# Antibody mutations at the surface of a YHS domain protein

The target is a YHS domain-containing protein from Verrucomicrobiota, or possibly one domain of it. The site is mostly loop with a short stretch of helix, and the binder is an antibody Fv.

Target sequence: MKRNTFFRGLAASIASLILASCAATAPGVKPYPSDKCIVTGNKLGSMGPPVTKVYQGQEVKFCCQPCANKFDANPEKYLSKLN

Starting design: VH: EVQLVQSGAEVKKPGSSVKVSCKASGGTFKDYIFSWVRQAPGQGLEWMGGIYPILDDTNYAQKFQGRVTITADESTSTAYMELSSLRSEDTAVYYCARLYVGPDDDKSPYVSWGQGTLVTVSS VL: NFMLTQPHSVSESPGKTVTISCTRSSGSIGSNQVYWYQQRPGSAPTTVIYRASNRPSGVPDRFSGSIDSSSNSASLTISGLKTEDEADYYCQSSDFNRFIMVFGGGTKLTVL

Predicted starting complex, target first:
Amino acid sequence: MKRNTFFRGLAASIASLILASCAATAPGVKPYPSDKCIVTGNKLGSMGPPVTKVYQGQEVKFCCQPCANKFDANPEKYLSKLN
Amino acid sequence: EVQLVQSGAEVKKPGSSVKVSCKASGGTFKDYIFSWVRQAPGQGLEWMGGIYPILDDTNYAQKFQGRVTITADESTSTAYMELSSLRSEDTAVYYCARLYVGPDDDKSPYVSWGQGTLVTVSS
Amino acid sequence: NFMLTQPHSVSESPGKTVTISCTRSSGSIGSNQVYWYQQRPGSAPTTVIYRASNRPSGVPDRFSGSIDSSSNSASLTISGLKTEDEADYYCQSSDFNRFIMVFGGGTKLTVL
């Protein structure tokens, strides 16, 4: 008595995830696409809660405050790594 | 696995300087923060300062500011601590320690300690 | 800047449980990087707890760590005490934005 009705729920879940992906971010802000510090490449959370900033509509994340300070001194150097 | 091997014991005169080395084996040197901690006889652990080699960034305890210099040499996987203007109160065991902060999700972010270096300051 | 306060000494019989407290003077201890170190006489410290409650490989599961936000403290608990547990124990917390380590004064554990 097994039928394809079981797979209809799965397909609806996939479609819901696709439609909801844009709603996961603040309006006009691109989410940070990595779990690594933009400055060092170290894993976010390795030194406690990540530091988060928004620069020109782009979210960026750092492993520590000194990393955020280096970003502030030369943002374009590090933003090129997102390409 | 992870080894921090420090330079040998030293006997120093007041007013001189000491430079202790800490050679790391295992792991990628830039993936760690290095700290120097001392312990006077019968006393507790006292943080002196630290270095994050990937940023070439240091911080020192206020008590040692102006007397301590911490450096790192990635090419030899070695951290250094130099303490100047030594006094008898600087007699202690000096430890290096390192904390993993790197990108490998499978590595645990805990502190590993060197064996300690006794520095004796006496006339 | 903050301080970490530990009792100077604690003692308990083999097989019993002991708890060593570590109280932070200012700022929250809750989400901070709390570490516990064991130091036997004549030896370097070793990590027994990292990030408040995690054990390194090789540390017995009778060692546990916890945070109490209401008292702004961390605790190291050692159950099933063995004579080999007799050591000095240090708590340490970081200001991770500055690479700073702050140590408690240490607690001498005697197992009678």

HC and LC mark the antibody's heavy and light chains, and numbering is sequential along each chain. Every structure and binding outcome described here is computed rather than measured. Each variant is made from the best design so far and compared with it.

## HC L55→A

Problem: What happens when HC L55, in CDR-H2, shrinks to alanine?

Solution: Predicted binding is weaker, so leucine stays. It rests against target T40, P66, C67 and K70, whereas the alanine variant cannot be placed reliably. A methyl group is probably too short to cover this patch.

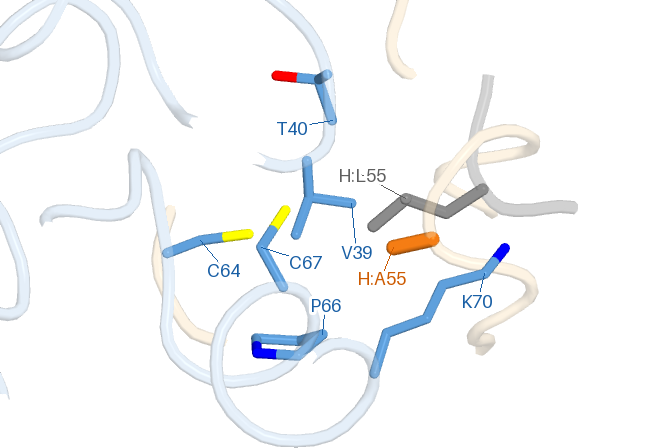
HC L55→A, with the old side chain in gray, the new one in orange and target residues, including T40, P66, C67 and K70, in blue. These views use one predicted model apiece and draw its polar contacts as dashes; the description keeps to bonds found in a majority of the models.

## HC D105→E

Problem: Does lengthening HC D105, in CDR-H3, to glutamate matter?

Solution: The mutation is predicted to be harmless, but brings no gain and is not kept. Aspartate forms salt bridges with target K36 and K43 while lying near the like-charged D35. Glutamate retains only the K43 bridge, so a lost attraction may offset a relieved repulsion.

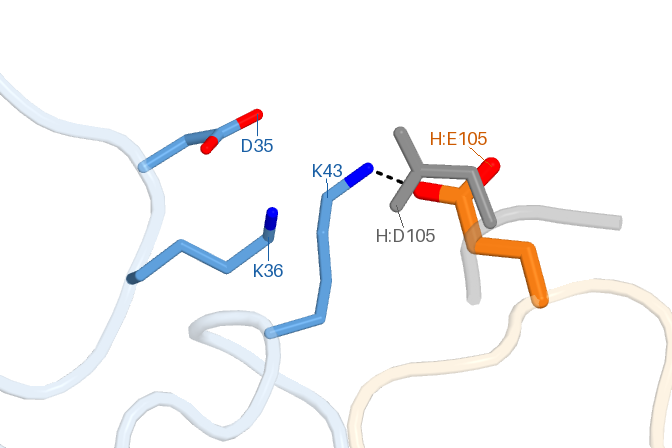
HC D105→E beside target D35, K36 and K43.

## HC L55→E

Problem: How does glutamate fare in place of HC L55?

Solution: It is predicted to be harmful and is dropped. Leucine's fit against target T40 and the helix gives way to an uncertain binding arrangement. Taken with alanine, this suggests that the position needs both bulk and nonpolar character, even with target K70 nearby.

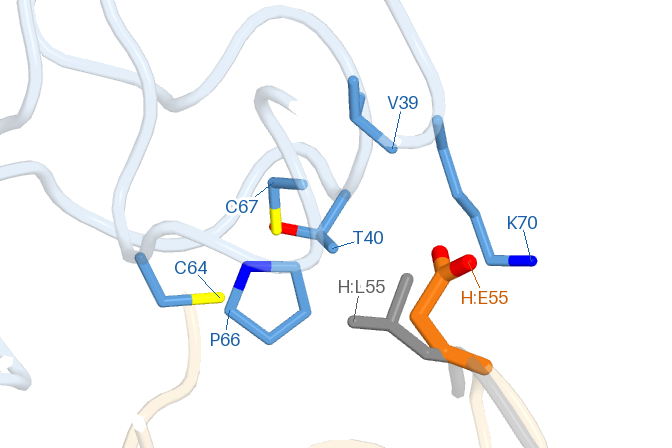
HC L55→E, overlaid on the earlier design's pose, with target T40, P66, C67 and K70.

## LC Q33→G

Problem: What follows when LC Q33, in CDR-L1, becomes glycine?

Solution: Predicted binding is about the same, and glutamine stays. It only grazes target M47 and G48, so there is probably little to lose. Glycine makes no consistent contact, and the antibody shifts on the target.

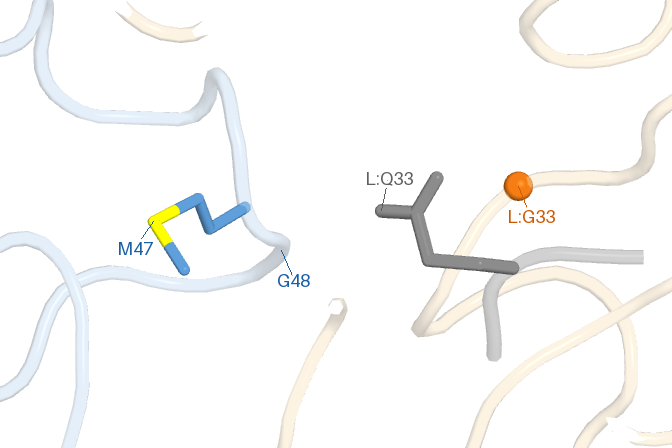
LC Q33→G near target M47 and G48.

## LC Q33→H

Problem: What does histidine do in place of LC Q33?

Solution: The model treats it as neutral, and it is not adopted. Histidine brushes target G45, S46 and G48, replacing one faint touch with another. Elsewhere, the HC L55 backbone gains a hydrogen bond to target K70, without evident benefit.

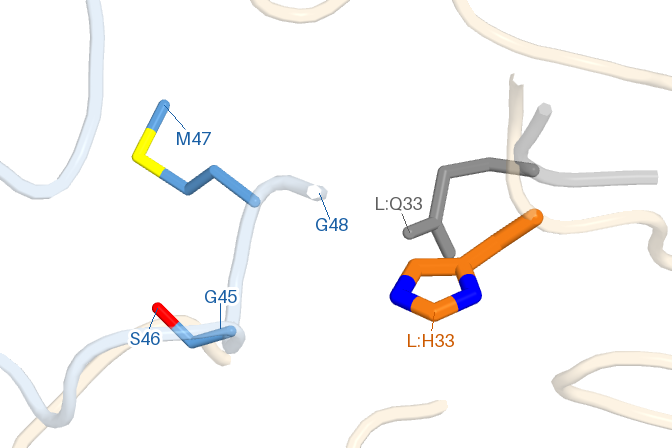
LC Q33→H with target G45, S46, M47 and G48.

## HC G102→E

Problem: What is the effect of glutamate at HC G102, in CDR-H3?

Solution: This variant is less likely to bind, by the model, and is set aside. Glycine makes only glancing contact with target N42 and K43, yet with glutamate no dependable complex emerges. Either size or charge could be responsible.

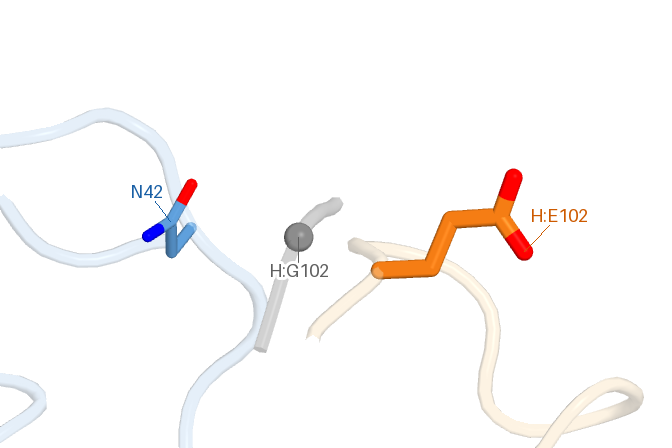
HC G102→E, overlaid on the earlier design's pose, with target N42.

## HC G102→V

Problem: How does uncharged valine compare with HC G102?

Solution: Predicted binding is again weaker, so glycine remains. Where glycine skims target N42 and K43, valine leaves the antibody's placement unresolved. Charge cannot explain both variants, so the loop may need glycine's small size or backbone freedom.

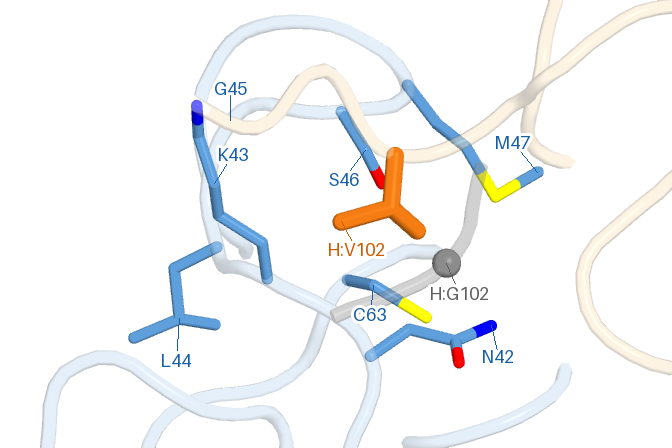
HC G102→V, overlaid on the earlier design's pose, with target N42 through M47 and C63.

## LC Q33→Y

Problem: What happens when LC Q33 becomes tyrosine?

Solution: The mutation is predicted to be helpful and is carried forward. Unlike the loosely touching glutamine, tyrosine lies against target G48 and hydrogen-bonds to the backbone of G45. Glycines leave the main chain accessible, which plausibly suits a flat ring tipped with a hydroxyl. Meanwhile, HC V101 gains packing against target S46 and loses a backbone hydrogen bond to target N42.

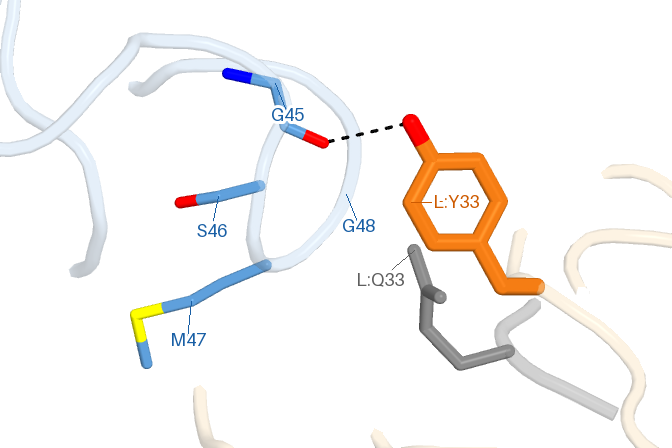
LC Q33→Y with target G45, S46, M47 and G48.

## HC I33→E

Problem: How does the design respond to glutamate at HC I33, in CDR-H1?

Solution: Predicted binding weakens, and isoleucine is retained. It presses against target M47, while the glutamate variant has no trustworthy modelled position. A carboxylate is costly to bury and probably a poor partner for methionine.

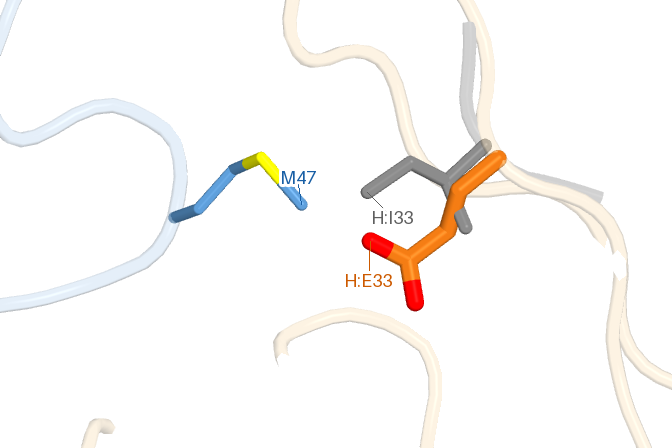
HC I33→E beside target M47.

## HC Y52→M

Problem: What comes of exchanging HC Y52, in CDR-H2, for methionine?

Solution: Predicted binding is much stronger, making this the best design so far. Tyrosine contacts target T40, M47 and C64 and hydrogen-bonds to N42, while methionine keeps only the C64 contact. The contacts do not explain the gain, though a flexible side chain may fit more easily than a rigid ring.

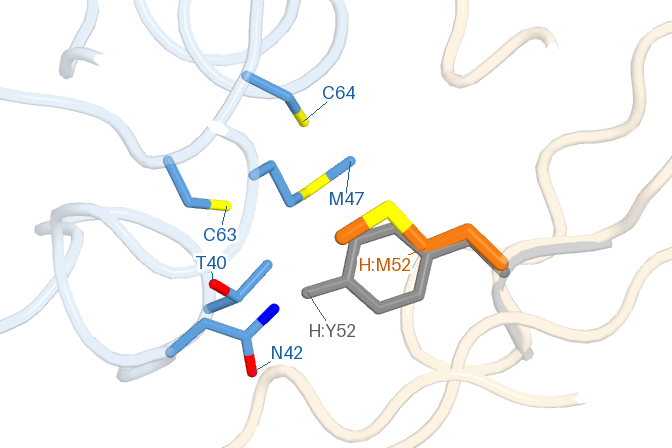
HC Y52→M, with the old binder overlaid on the new pose, near target T40, N42, M47 and C64.

## LC Y33→N

Problem: What changes with asparagine in place of LC Y33?

Solution: The variant is less likely to bind, by the model, so tyrosine stays. Its packing against target G45 and G48 and its hydrogen bond to G45 disappear, presumably because asparagine is too short. New contacts by HC M52, HC D105 and LC N97 do not compensate.

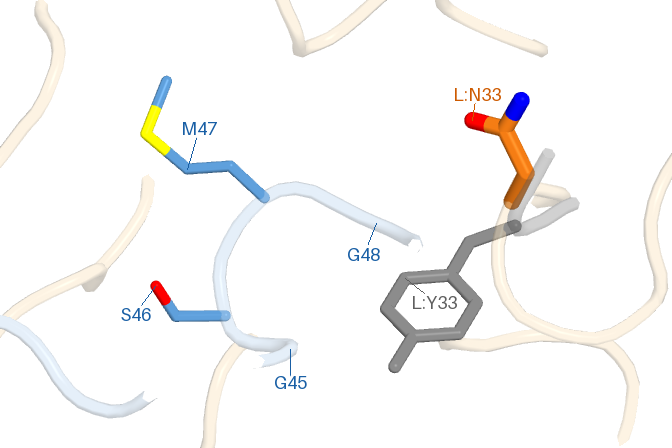
LC Y33→N with target G45, S46, M47 and G48.

## LC F99→L

Problem: Does it matter if LC F99, in CDR-L3, becomes leucine?

Solution: The swap is predicted to be harmless, though it is not kept. Phenylalanine meets target M47 and P66, while leucine has no lasting contact. The loss may be balanced elsewhere, as HC M52 reaches target M47 and LC N97 hydrogen-bonds to the backbone of target Q65.

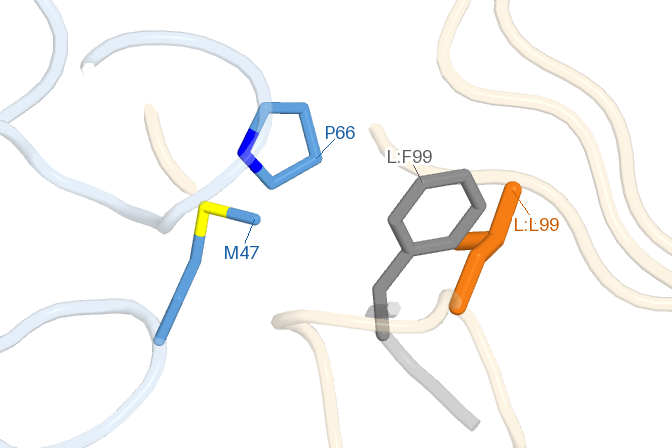
LC F99→L near target M47 and P66.

## HC M52→F

Problem: How does phenylalanine compare with HC M52?

Solution: It is predicted to be harmful, and methionine remains. The ring touches target M47 as well as C64, so wider contact does not account for the outcome. Both aromatic residues trail methionine, which points to shape or flexibility more than to tyrosine's hydroxyl.

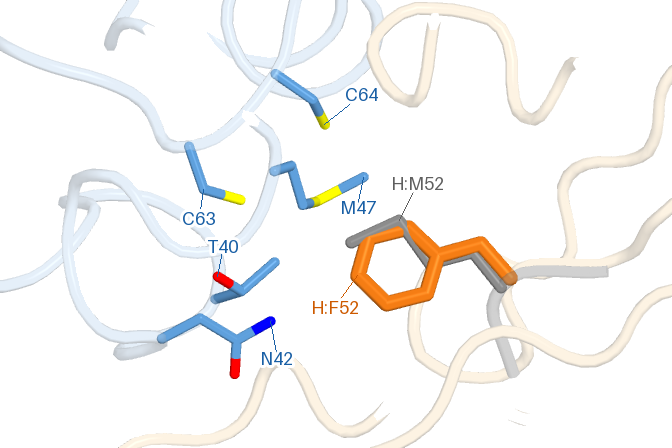
HC M52→F with target T40, N42, M47 and C64.

## HC D57→L

Problem: What does leucine do in place of HC D57, in CDR-H2?

Solution: The variant is more likely to bind, by the model, and becomes the best design so far. Aspartate scarcely reaches target P66, whereas leucine settles against it, and HC M52 gains contact with target M47. Proline's nonpolar ring probably prefers a hydrocarbon neighbor to a charged one.

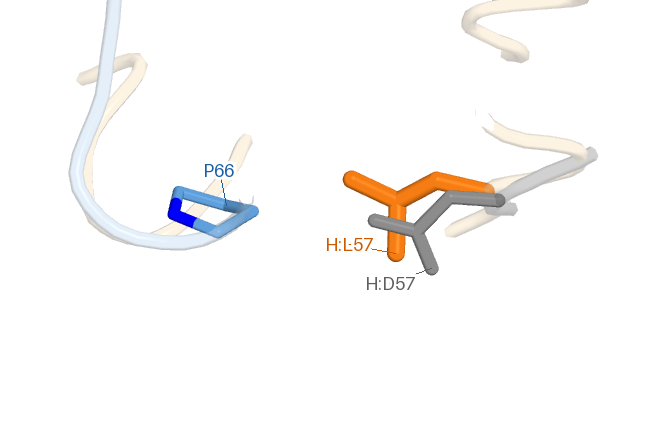
HC D57→L, with the old binder overlaid on the new pose, beside target P66.

## LC Y33→E

Problem: What results from changing LC Y33 to glutamate?

Solution: Predicted binding is weaker, so tyrosine is kept. Glutamate still lies against target G48 but lacks the hydrogen bond to the G45 backbone, perhaps because a carboxylate cannot donate one. HC D105 gains a salt bridge with target K36, while HC V101 loses its main-chain hydrogen bond with target K43.

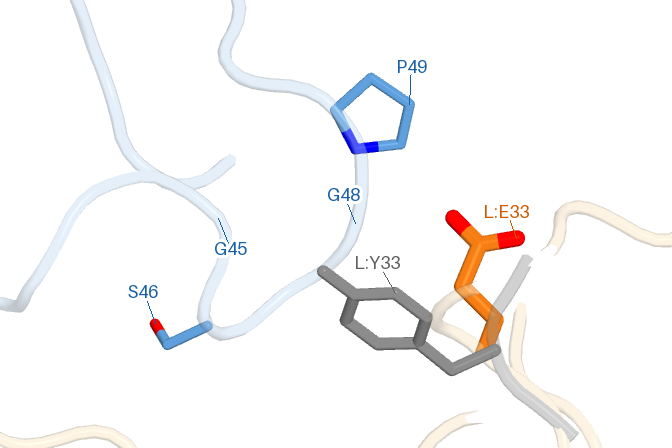
LC Y33→E with target G45, S46, G48 and P49.

## The final design

The best design overall carries LC Q33→Y + HC Y52→M + HC D57→L. Its predicted binding is much stronger than that of the starting design, and its interface is modelled with confidence.

Final design: VH: EVQLVQSGAEVKKPGSSVKVSCKASGGTFKDYIFSWVRQAPGQGLEWMGGIMPILDLTNYAQKFQGRVTITADESTSTAYMELSSLRSEDTAVYYCARLYVGPDDDKSPYVSWGQGTLVTVSS VL: NFMLTQPHSVSESPGKTVTISCTRSSGSIGSNYVYWYQQRPGSAPTTVIYRASNRPSGVPDRFSGSIDSSSNSASLTISGLKTEDEADYYCQSSDFNRFIMVFGGGTKLTVL

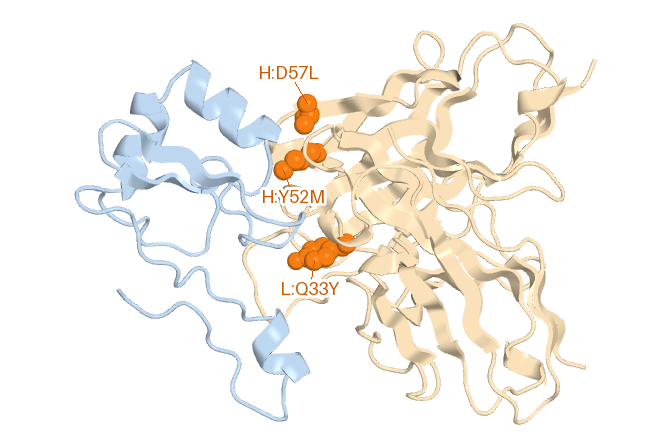
The final complex, with the target in pale blue, the binder in pale orange and the side chains that differ from the start as orange spheres.

## What this target wants from a binder

The predictions favor nonpolar side chains over target M47, C64 and P66. That means isoleucine at HC 33 against M47, flexible methionine at HC 52 against M47 and C64, and leucines at HC 55 and HC 57 against P66, with HC L55 also covering target T40, C67 and K70.

Along the target's loop, they favor tyrosine at LC 33, which both covers target G48 and hydrogen-bonds to the G45 backbone. Glycine is preferred at HC 102, next to the backbone hydrogen bonds that HC V101 makes with target K43 and S46. There is more latitude at HC 105, where either acidic residue pairs with target K43, and at LC 99, which tolerates leucine.

The predictions argue against glutamate at HC 33, HC 55 or LC 33, and against aspartate at HC 57. They also disfavor tyrosine or phenylalanine at HC 52, added bulk at HC 102, and shortening HC L55 or LC Y33.